# A nanobody against the strand face of a RelE/StbE family toxin

A glutamate lying among the hydrophobic side chains of a group of strands marked the binding site on the target, a bacterial RelE/StbE family addiction module toxin. All structures and binding effects described here came from computed models of the complex, and none was measured.

Target sequence: MRFLYSKNAQKQFKKLDSAIQKRIKDYTQELQKLENPRKRGKALAGNLSGFWRYRVGDYRIICEIIDSELIIYAINITHRSRAYQ

Starting nanobody: QVQLQESGGGLVQAGGSLRLSCATSTHTSNSKAMAWFRQAPGKEREFVAVLSLIDGSTDYANSVKNRFTISRDNAKNTVYLQMNSLKPEDTAVYYCAASRYLYRARSTSGMDNWGQGTQVTVSS

Co-folded model of the target and the binder:
């Protein structure tokens, strides 16, 4: 599957330091190789039902998984302590 | 089925304002985005504005940025397009649309449902 970023997620990614940017890139490259991208991460519930969450270090990546298009679409990248749970 | 009905179109002088409304049916539970598109005579339908129903974020075409505002009223299941500082080039049929994905919510091909359109005419 391909891993793509929304404009919002691209802006959030660009604000990260280079070390975490590299870790996210490495993680998403491995994620794209999975036959089932849902073997990692967790489903979200409540108002985010139907979204998937991955973690890289202290950051959460919230995604849509569009199975018909073979796309994992990141919509949000935030520090887990600042997500305001 | 999702039903979208636009209203608020009309004739307005350049520099004026209009507010378009898009009423949605109660069957929009799978929609993640609402958008406005427009089509001028002889041109293709183009993106105007999008609102995420998930986090409330918005985005705009460069040609309307800072003049148009997309918003919603959750109590009425209604999405609005406030159009200020209207120009003759804003003359078009305006369409409300809904998508079940945030992916490609700026593209006509990403929309699952369309309204029938409302005419906006801006005279100089």
């Amino acid at each position: 599957m391909r891993f793509l970023y929304s404009k919002n997620a691209q802006k959030q990614f660009k604000k990260l330091d280079s070390a975490i940017q590299k870790r996210i890139k490495d993680y998403t490259q491995e994620l794209q190789k999975l036959e089932n991208p849902r073997k990692r991460g967790k489903a979200l519930a409540g108002n985010l039902s139907g979204f998937w969450r991955y973690r890289v270090g202290d950051y959460r990546i919230i995604c849509e998984i569009i199975d018909s298009e073979l796309i994992i679409y990141a919509i949000n990248i935030t520090h887990r302590s600042r997500a305001y749970q | 089925q999702v039903q979208l009905q636009e209203s608020g179109g009309g004739l307005v002088q350049a520099g004026g304002s209009l507010r378009l409304s898009c009423a949605t049916s109660t069957h929009t539970s799978n929609s993640k985005a609402m958008a406005w598109f427009r089509q001028a005579p002889g041109k293709e339908r183009e993106f105007v504005a999008v609102l995420s129903l998930i986090d409330g974020s918005t985005d705009y075409a460069n040609s309307v940025k800072n003049r148009f505002t997309i918003s919603r009223d959750n109590a009425k299941n209604t999405v609005y397009l406030q159009m200020n500082s209207l120009k003759p080039e804003d003359t078009a049929v305006y369409y409300c649309a809904a998508s079940r994905y945030l992916y490609r919510a700026r593209s006509t091909s990403g929309m699952d449902n369309w309204g029938q359109g409302t005419q906006v005419t801006v005279s100089s």

Numbering runs sequentially along each chain, without an antibody scheme. The glutamate, target Glu64, initially formed a salt bridge with binder Lys32 and backbone hydrogen bonds with binder Leu102 and Tyr103. Each step edited the best design so far, called the template, and was compared with it.

## CDR3 and CDR1 around target Phe51

Under L102R, the predicted affinity moved downward. Leu102 in CDR3 had rested against target Phe51, Glu64 and Ile75, whereas the arginine variant could not be placed reliably. Despite the nearby glutamate, a long, charged side chain probably suited this largely nonpolar spot poorly.

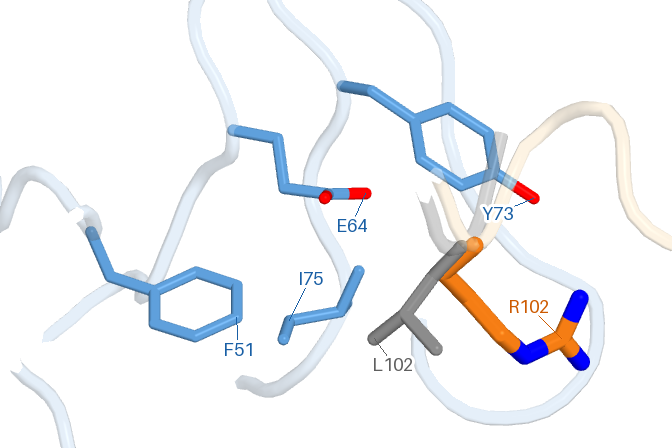
L102R beside target Phe51, Glu64, Tyr73 and Ile75, with the old side chain gray, the new one orange and target residues blue. Dashes in these pictures mark polar contacts in a single prediction; the text goes by what most predictions agree on, which may be fewer bonds.

The binder was next altered by K32V, and its modelled grip stayed about the same. Valine in this CDR1 position kept the contact with target Phe51 but gave up the salt bridge to Glu64, suggesting that the charge pair contributed little. The template retained lysine.

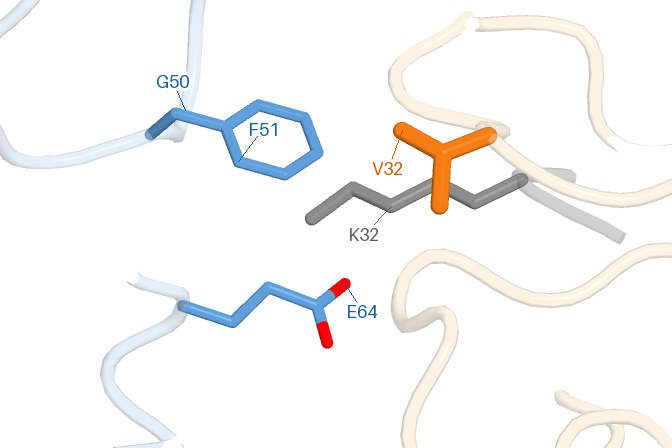
K32V with target Gly50, Phe51 and Glu64.

Applied to the same template, L102Y was predicted to be detrimental to binding. Leucine's fit against target Phe51 and Ile75 gave way to an uncertain arrangement. Like arginine, tyrosine may have been too large or too polar here, and leucine stayed.

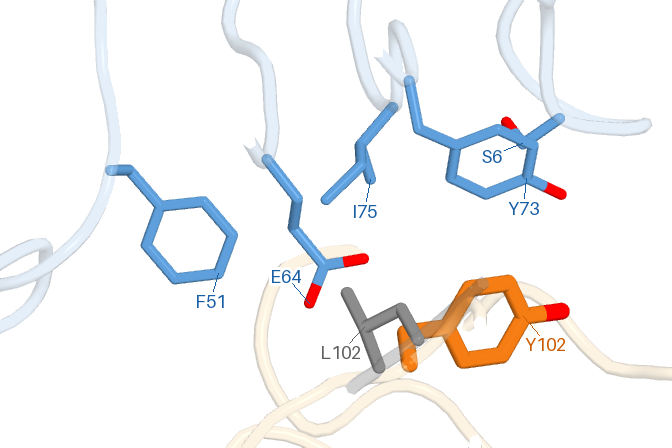
L102Y among target Ser6, Phe51, Glu64, Tyr73 and Ile75.

## CDR2 and the patch around target Ile62

D55W left the nanobody a stronger predicted binder and entered the template. Asp55 had made no stable contact, but tryptophan lay against target Leu48, Ile62, Ile75 and Asn76. Its broad ring plausibly buried nonpolar surface that a carboxylate could not. Binder Lys32 also gained a hydrogen bond to the backbone of target Gly50.

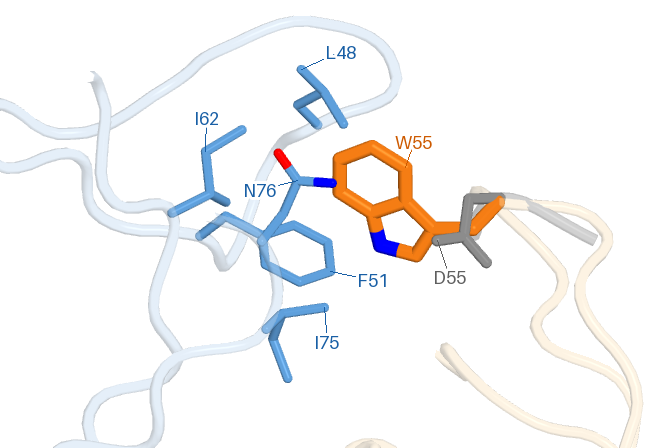
D55W with target Leu48, Phe51, Ile62, Ile75 and Asn76.

Computed affinity after W55Y stood below that of the template, so Trp55 remained. No dependable binding geometry replaced tryptophan's contacts. Aromatic character alone seemed insufficient, perhaps because the smaller ring could not span the patch from target Leu48 to Asn76.

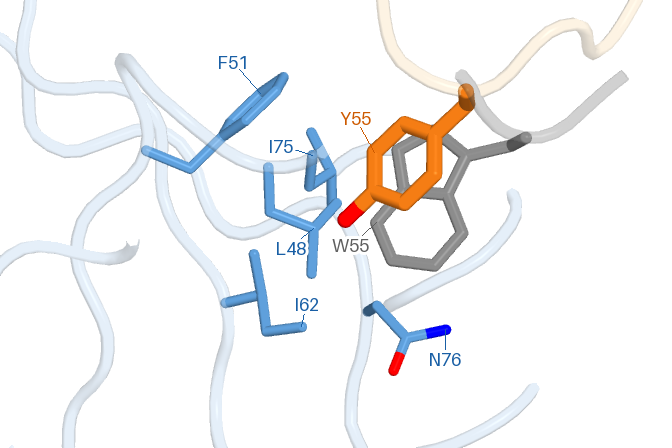
W55Y with target Leu48, Phe51, Ile62, Ile75 and Asn76.

## Along target Glu64 to Glu69

Under Y103R, predicted affinity fell steeply, and the edit was dropped. Binder Tyr103 had covered target Ile66, Ile71 and Tyr73 while making its backbone hydrogen bond to Glu64. The arginine variant had no convincing placement, consistent with a charged group being a poor substitute on this hydrophobic surface.

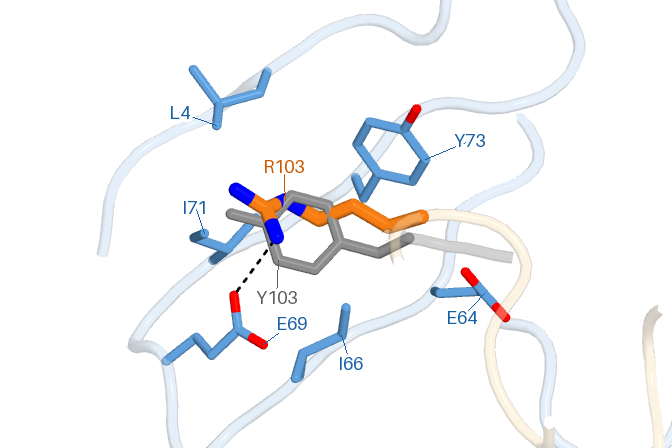
Y103R with target Leu4, Glu64, Ile66, Glu69, Ile71 and Tyr73.

The binder was then altered by K32S, which greatly loosened its expected grip. Lys32 had touched target Gly50 and Phe51 and bonded to Gly50 and Glu64, but with serine the complex became uncertain, and lysine was kept. Since valine had been tolerated, albeit on an earlier template, lost nonpolar contact was a likelier cause than lost charge.

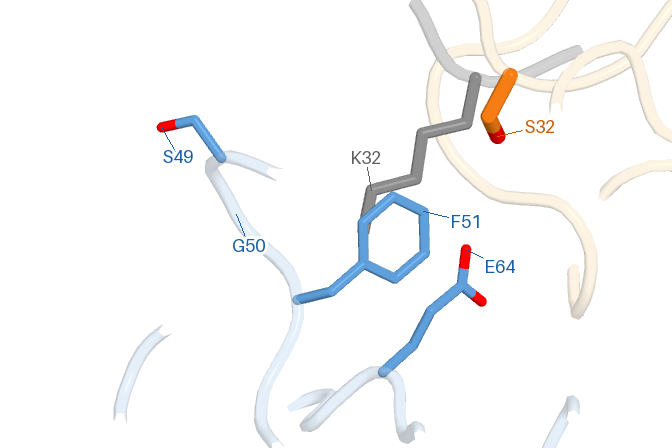
K32S beside target Ser49, Gly50, Phe51 and Glu64.

Introduced into CDR3, Y101P was predicted to be severely detrimental and was discarded. Tyr101 had leaned on target Glu64 and Ile66, and the proline variant yielded no trustworthy model. Proline restricts the backbone and lacks an amide hydrogen, so it may have distorted the adjoining segment that bonded to Glu64.

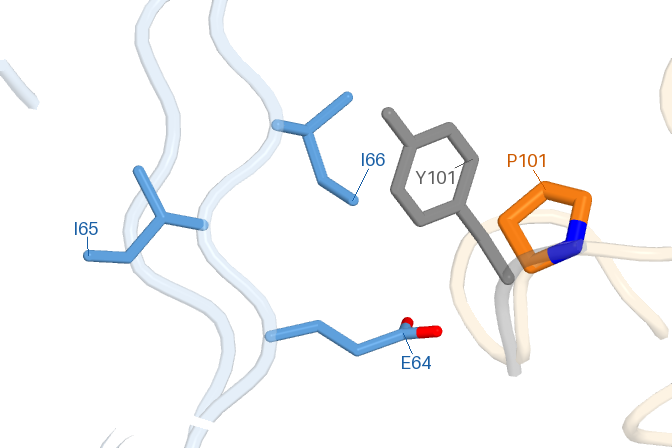
Y101P beside target Glu64, Ile65 and Ile66.

R104K left the nanobody an about equally good binder in the predictions. Arg104 had formed a salt bridge with target Glu69, which lysine only grazed. This pairing therefore appeared to matter little, although arginine stayed in the template.

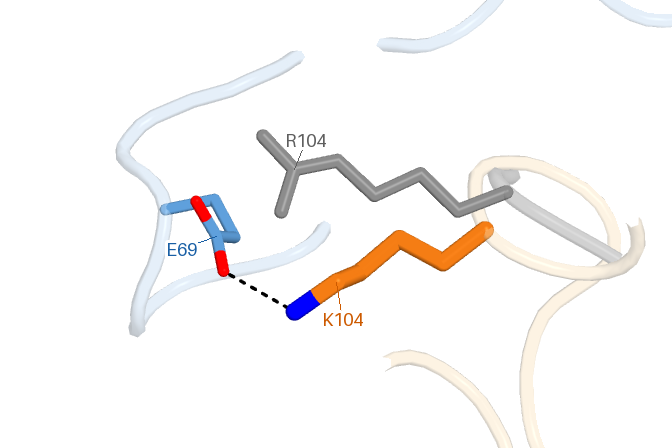
R104K with target Glu69.

## CDR2 beside the helix bearing target Asn8

Predicted affinity after S57Y stood above that of the template, and the edit was carried forward. Ser57 had lacked a steady partner, whereas tyrosine reached target Asn8, lying against it and hydrogen bonding to both it and Asn76. A long side chain with a polar tip seemed well matched to these amides.

Elsewhere, binder Asp59 gained a salt bridge with target Lys7. Binder Lys32 moved its hydrogen bond from the backbone of target Gly50 to that of Ser49 and lost its salt bridge with Glu64.

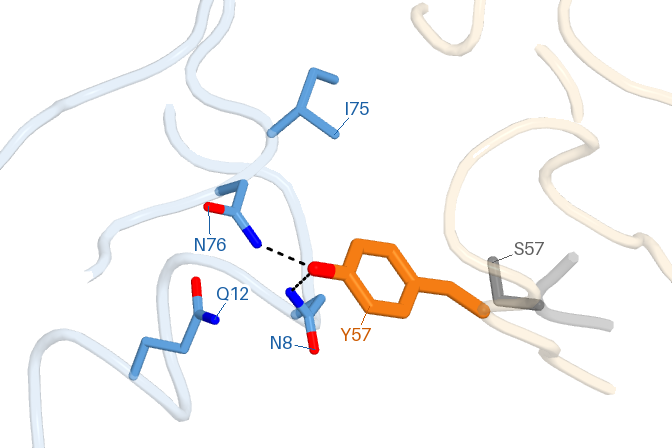
S57Y with target Asn8, Gln12, Ile75 and Asn76.

## Nonpolar surfaces of the target's strands and loop

Under Y103V, the modelled affinity declined, and the template kept tyrosine. Valine preserved the backbone hydrogen bond to target Glu64 and the contacts with Ile66 and Tyr73, but no longer reached Glu69 or Ile71. Taken with the arginine step, this suggested that the position needed reach as well as hydrophobicity.

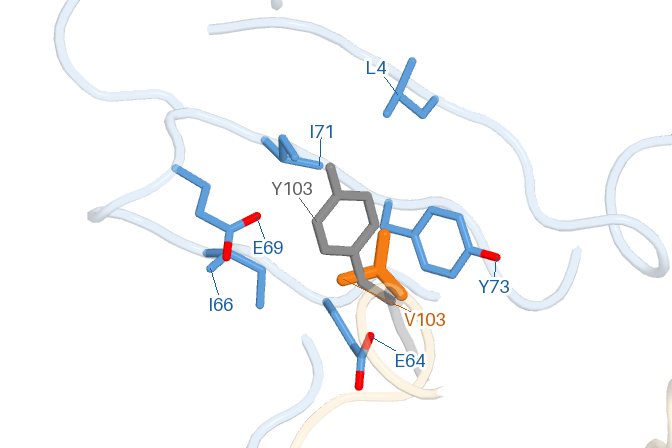
Y103V with target Leu4, Glu64, Ile66, Glu69, Ile71 and Tyr73.

When the binder was altered by I54W, its predicted grip loosened. Ile54 had touched target Leu48; tryptophan added Asn47 and Phe51, with a hydrogen bond to the Asn47 backbone. Binder Lys32 gained contact with target Gly50, while binder Trp55 lost contact with Phe51. The adjacent tryptophans may have competed, but the contacts did not clearly explain the result. Ile54 was retained.

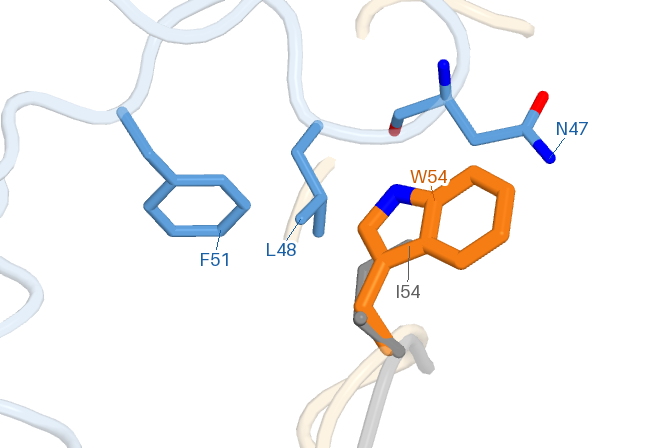
I54W beside target Asn47, Leu48 and Phe51.

Applied to this template, W55M was predicted to harm binding greatly and was set aside. Trp55 had covered target Leu48, Phe51, Ile62, Ile75 and Asn76, whereas the methionine variant found no reliable position. As with tyrosine, the likely deficit was the breadth of tryptophan's rigid ring system.

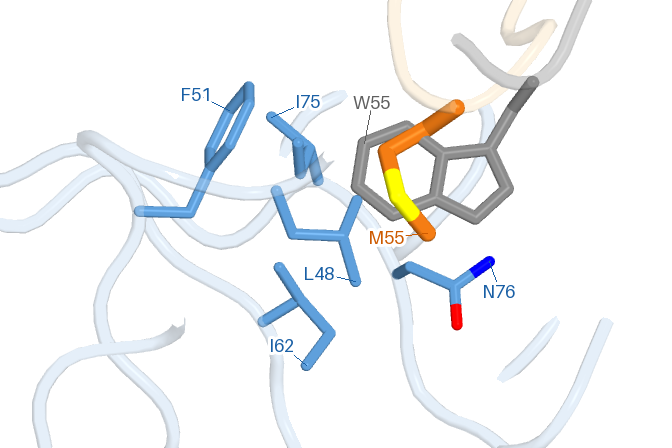
W55M with target Leu48, Phe51, Ile62, Ile75 and Asn76.

L102I made the nanobody a stronger computed binder and was adopted. In this template Leu102 had lain against target Glu64 and Ile75. Isoleucine lay against Phe51 and Ile75 and kept the backbone hydrogen bond to Glu64, while binder Arg104 gained packing against target Glu69. Branching nearer the backbone probably refined the fit without the bulk or polarity of arginine and tyrosine.

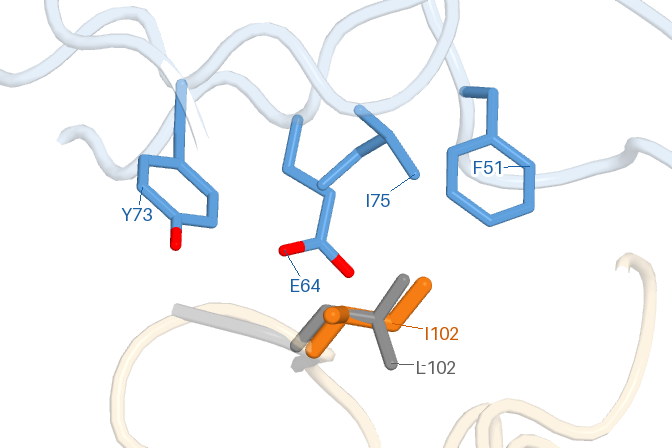
L102I among target Phe51, Glu64, Tyr73 and Ile75.

## The flanks of the CDR3 contact

Expected affinity after Y101S stood above the template's, and serine was kept. Tyrosine's packing against target Glu64 and Ile66 was exchanged for a hydrogen bond to Glu64. Binder Tyr57 gained contact with target Ile75, while binder Tyr103 and Arg104 ceased to pack against Glu69. The ring thus appeared dispensable, supporting a backbone explanation for the earlier proline result.

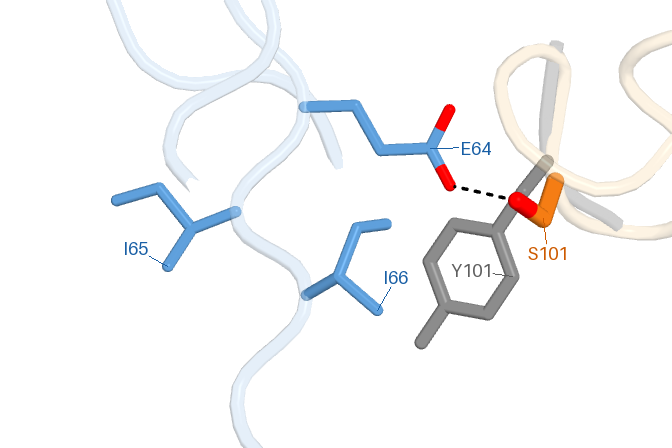
Y101S beside target Glu64, Ile65 and Ile66.

Under R106S, the predicted affinity did not move appreciably, and the template was unchanged. Although binder Arg106 had begun near the like charge of target Lys7, neither it nor serine now held a stable contact. Binder Tyr103 regained packing against target Glu69, and binder Arg104 formed a hydrogen bond to target Ser68, without evident benefit.

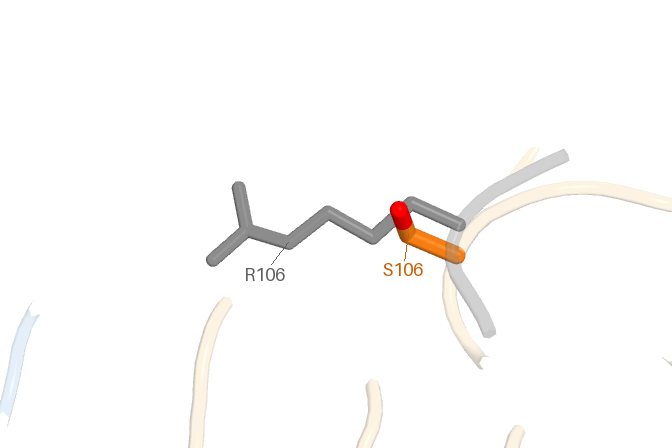
R106S, with no target residue near enough to be drawn.

## The interface as a whole

The best design carried D55W+S57Y+Y101S+L102I. It was predicted to bind far better than the starting nanobody, and its interface was modelled with confidence.

Final nanobody: QVQLQESGGGLVQAGGSLRLSCATSTHTSNSKAMAWFRQAPGKEREFVAVLSLIWGYTDYANSVKNRFTISRDNAKNTVYLQMNSLKPEDTAVYYCAASRSIYRARSTSGMDNWGQGTQVTVSS

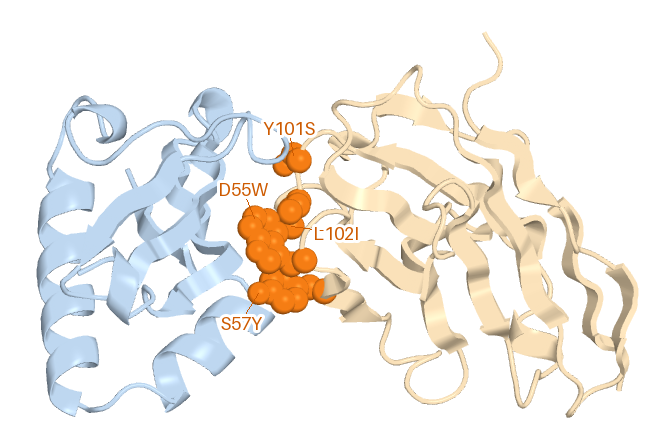
The final complex, with the target pale blue, the binder pale orange and side chains that differ from the start as orange spheres.

In CDR2, the predictions favored tryptophan at position 55 over the hydrophobic patch around target Ile62 and Ile75, and tyrosine at 57, which in the final model hydrogen bonded to target Gln12 and Asn76. In CDR3, they favored a small hydrogen-bonding residue at 101 beside target Glu64, a compact branched aliphatic residue at 102 against Phe51 and Ile75, and tyrosine at 103 across Ile66, Ile71 and Tyr73, with the backbone hydrogen bonds to Glu64 intact.

Binder position 32 appeared to need enough nonpolar surface to meet target Phe51, whereas the salt bridges from 32 and 104 and the arginine at 106 seemed dispensable. The predictions disfavored serine at 32, tryptophan at 54, smaller substitutes for Trp55, proline at 101, large polar or charged residues at 102, and short or charged ones at 103.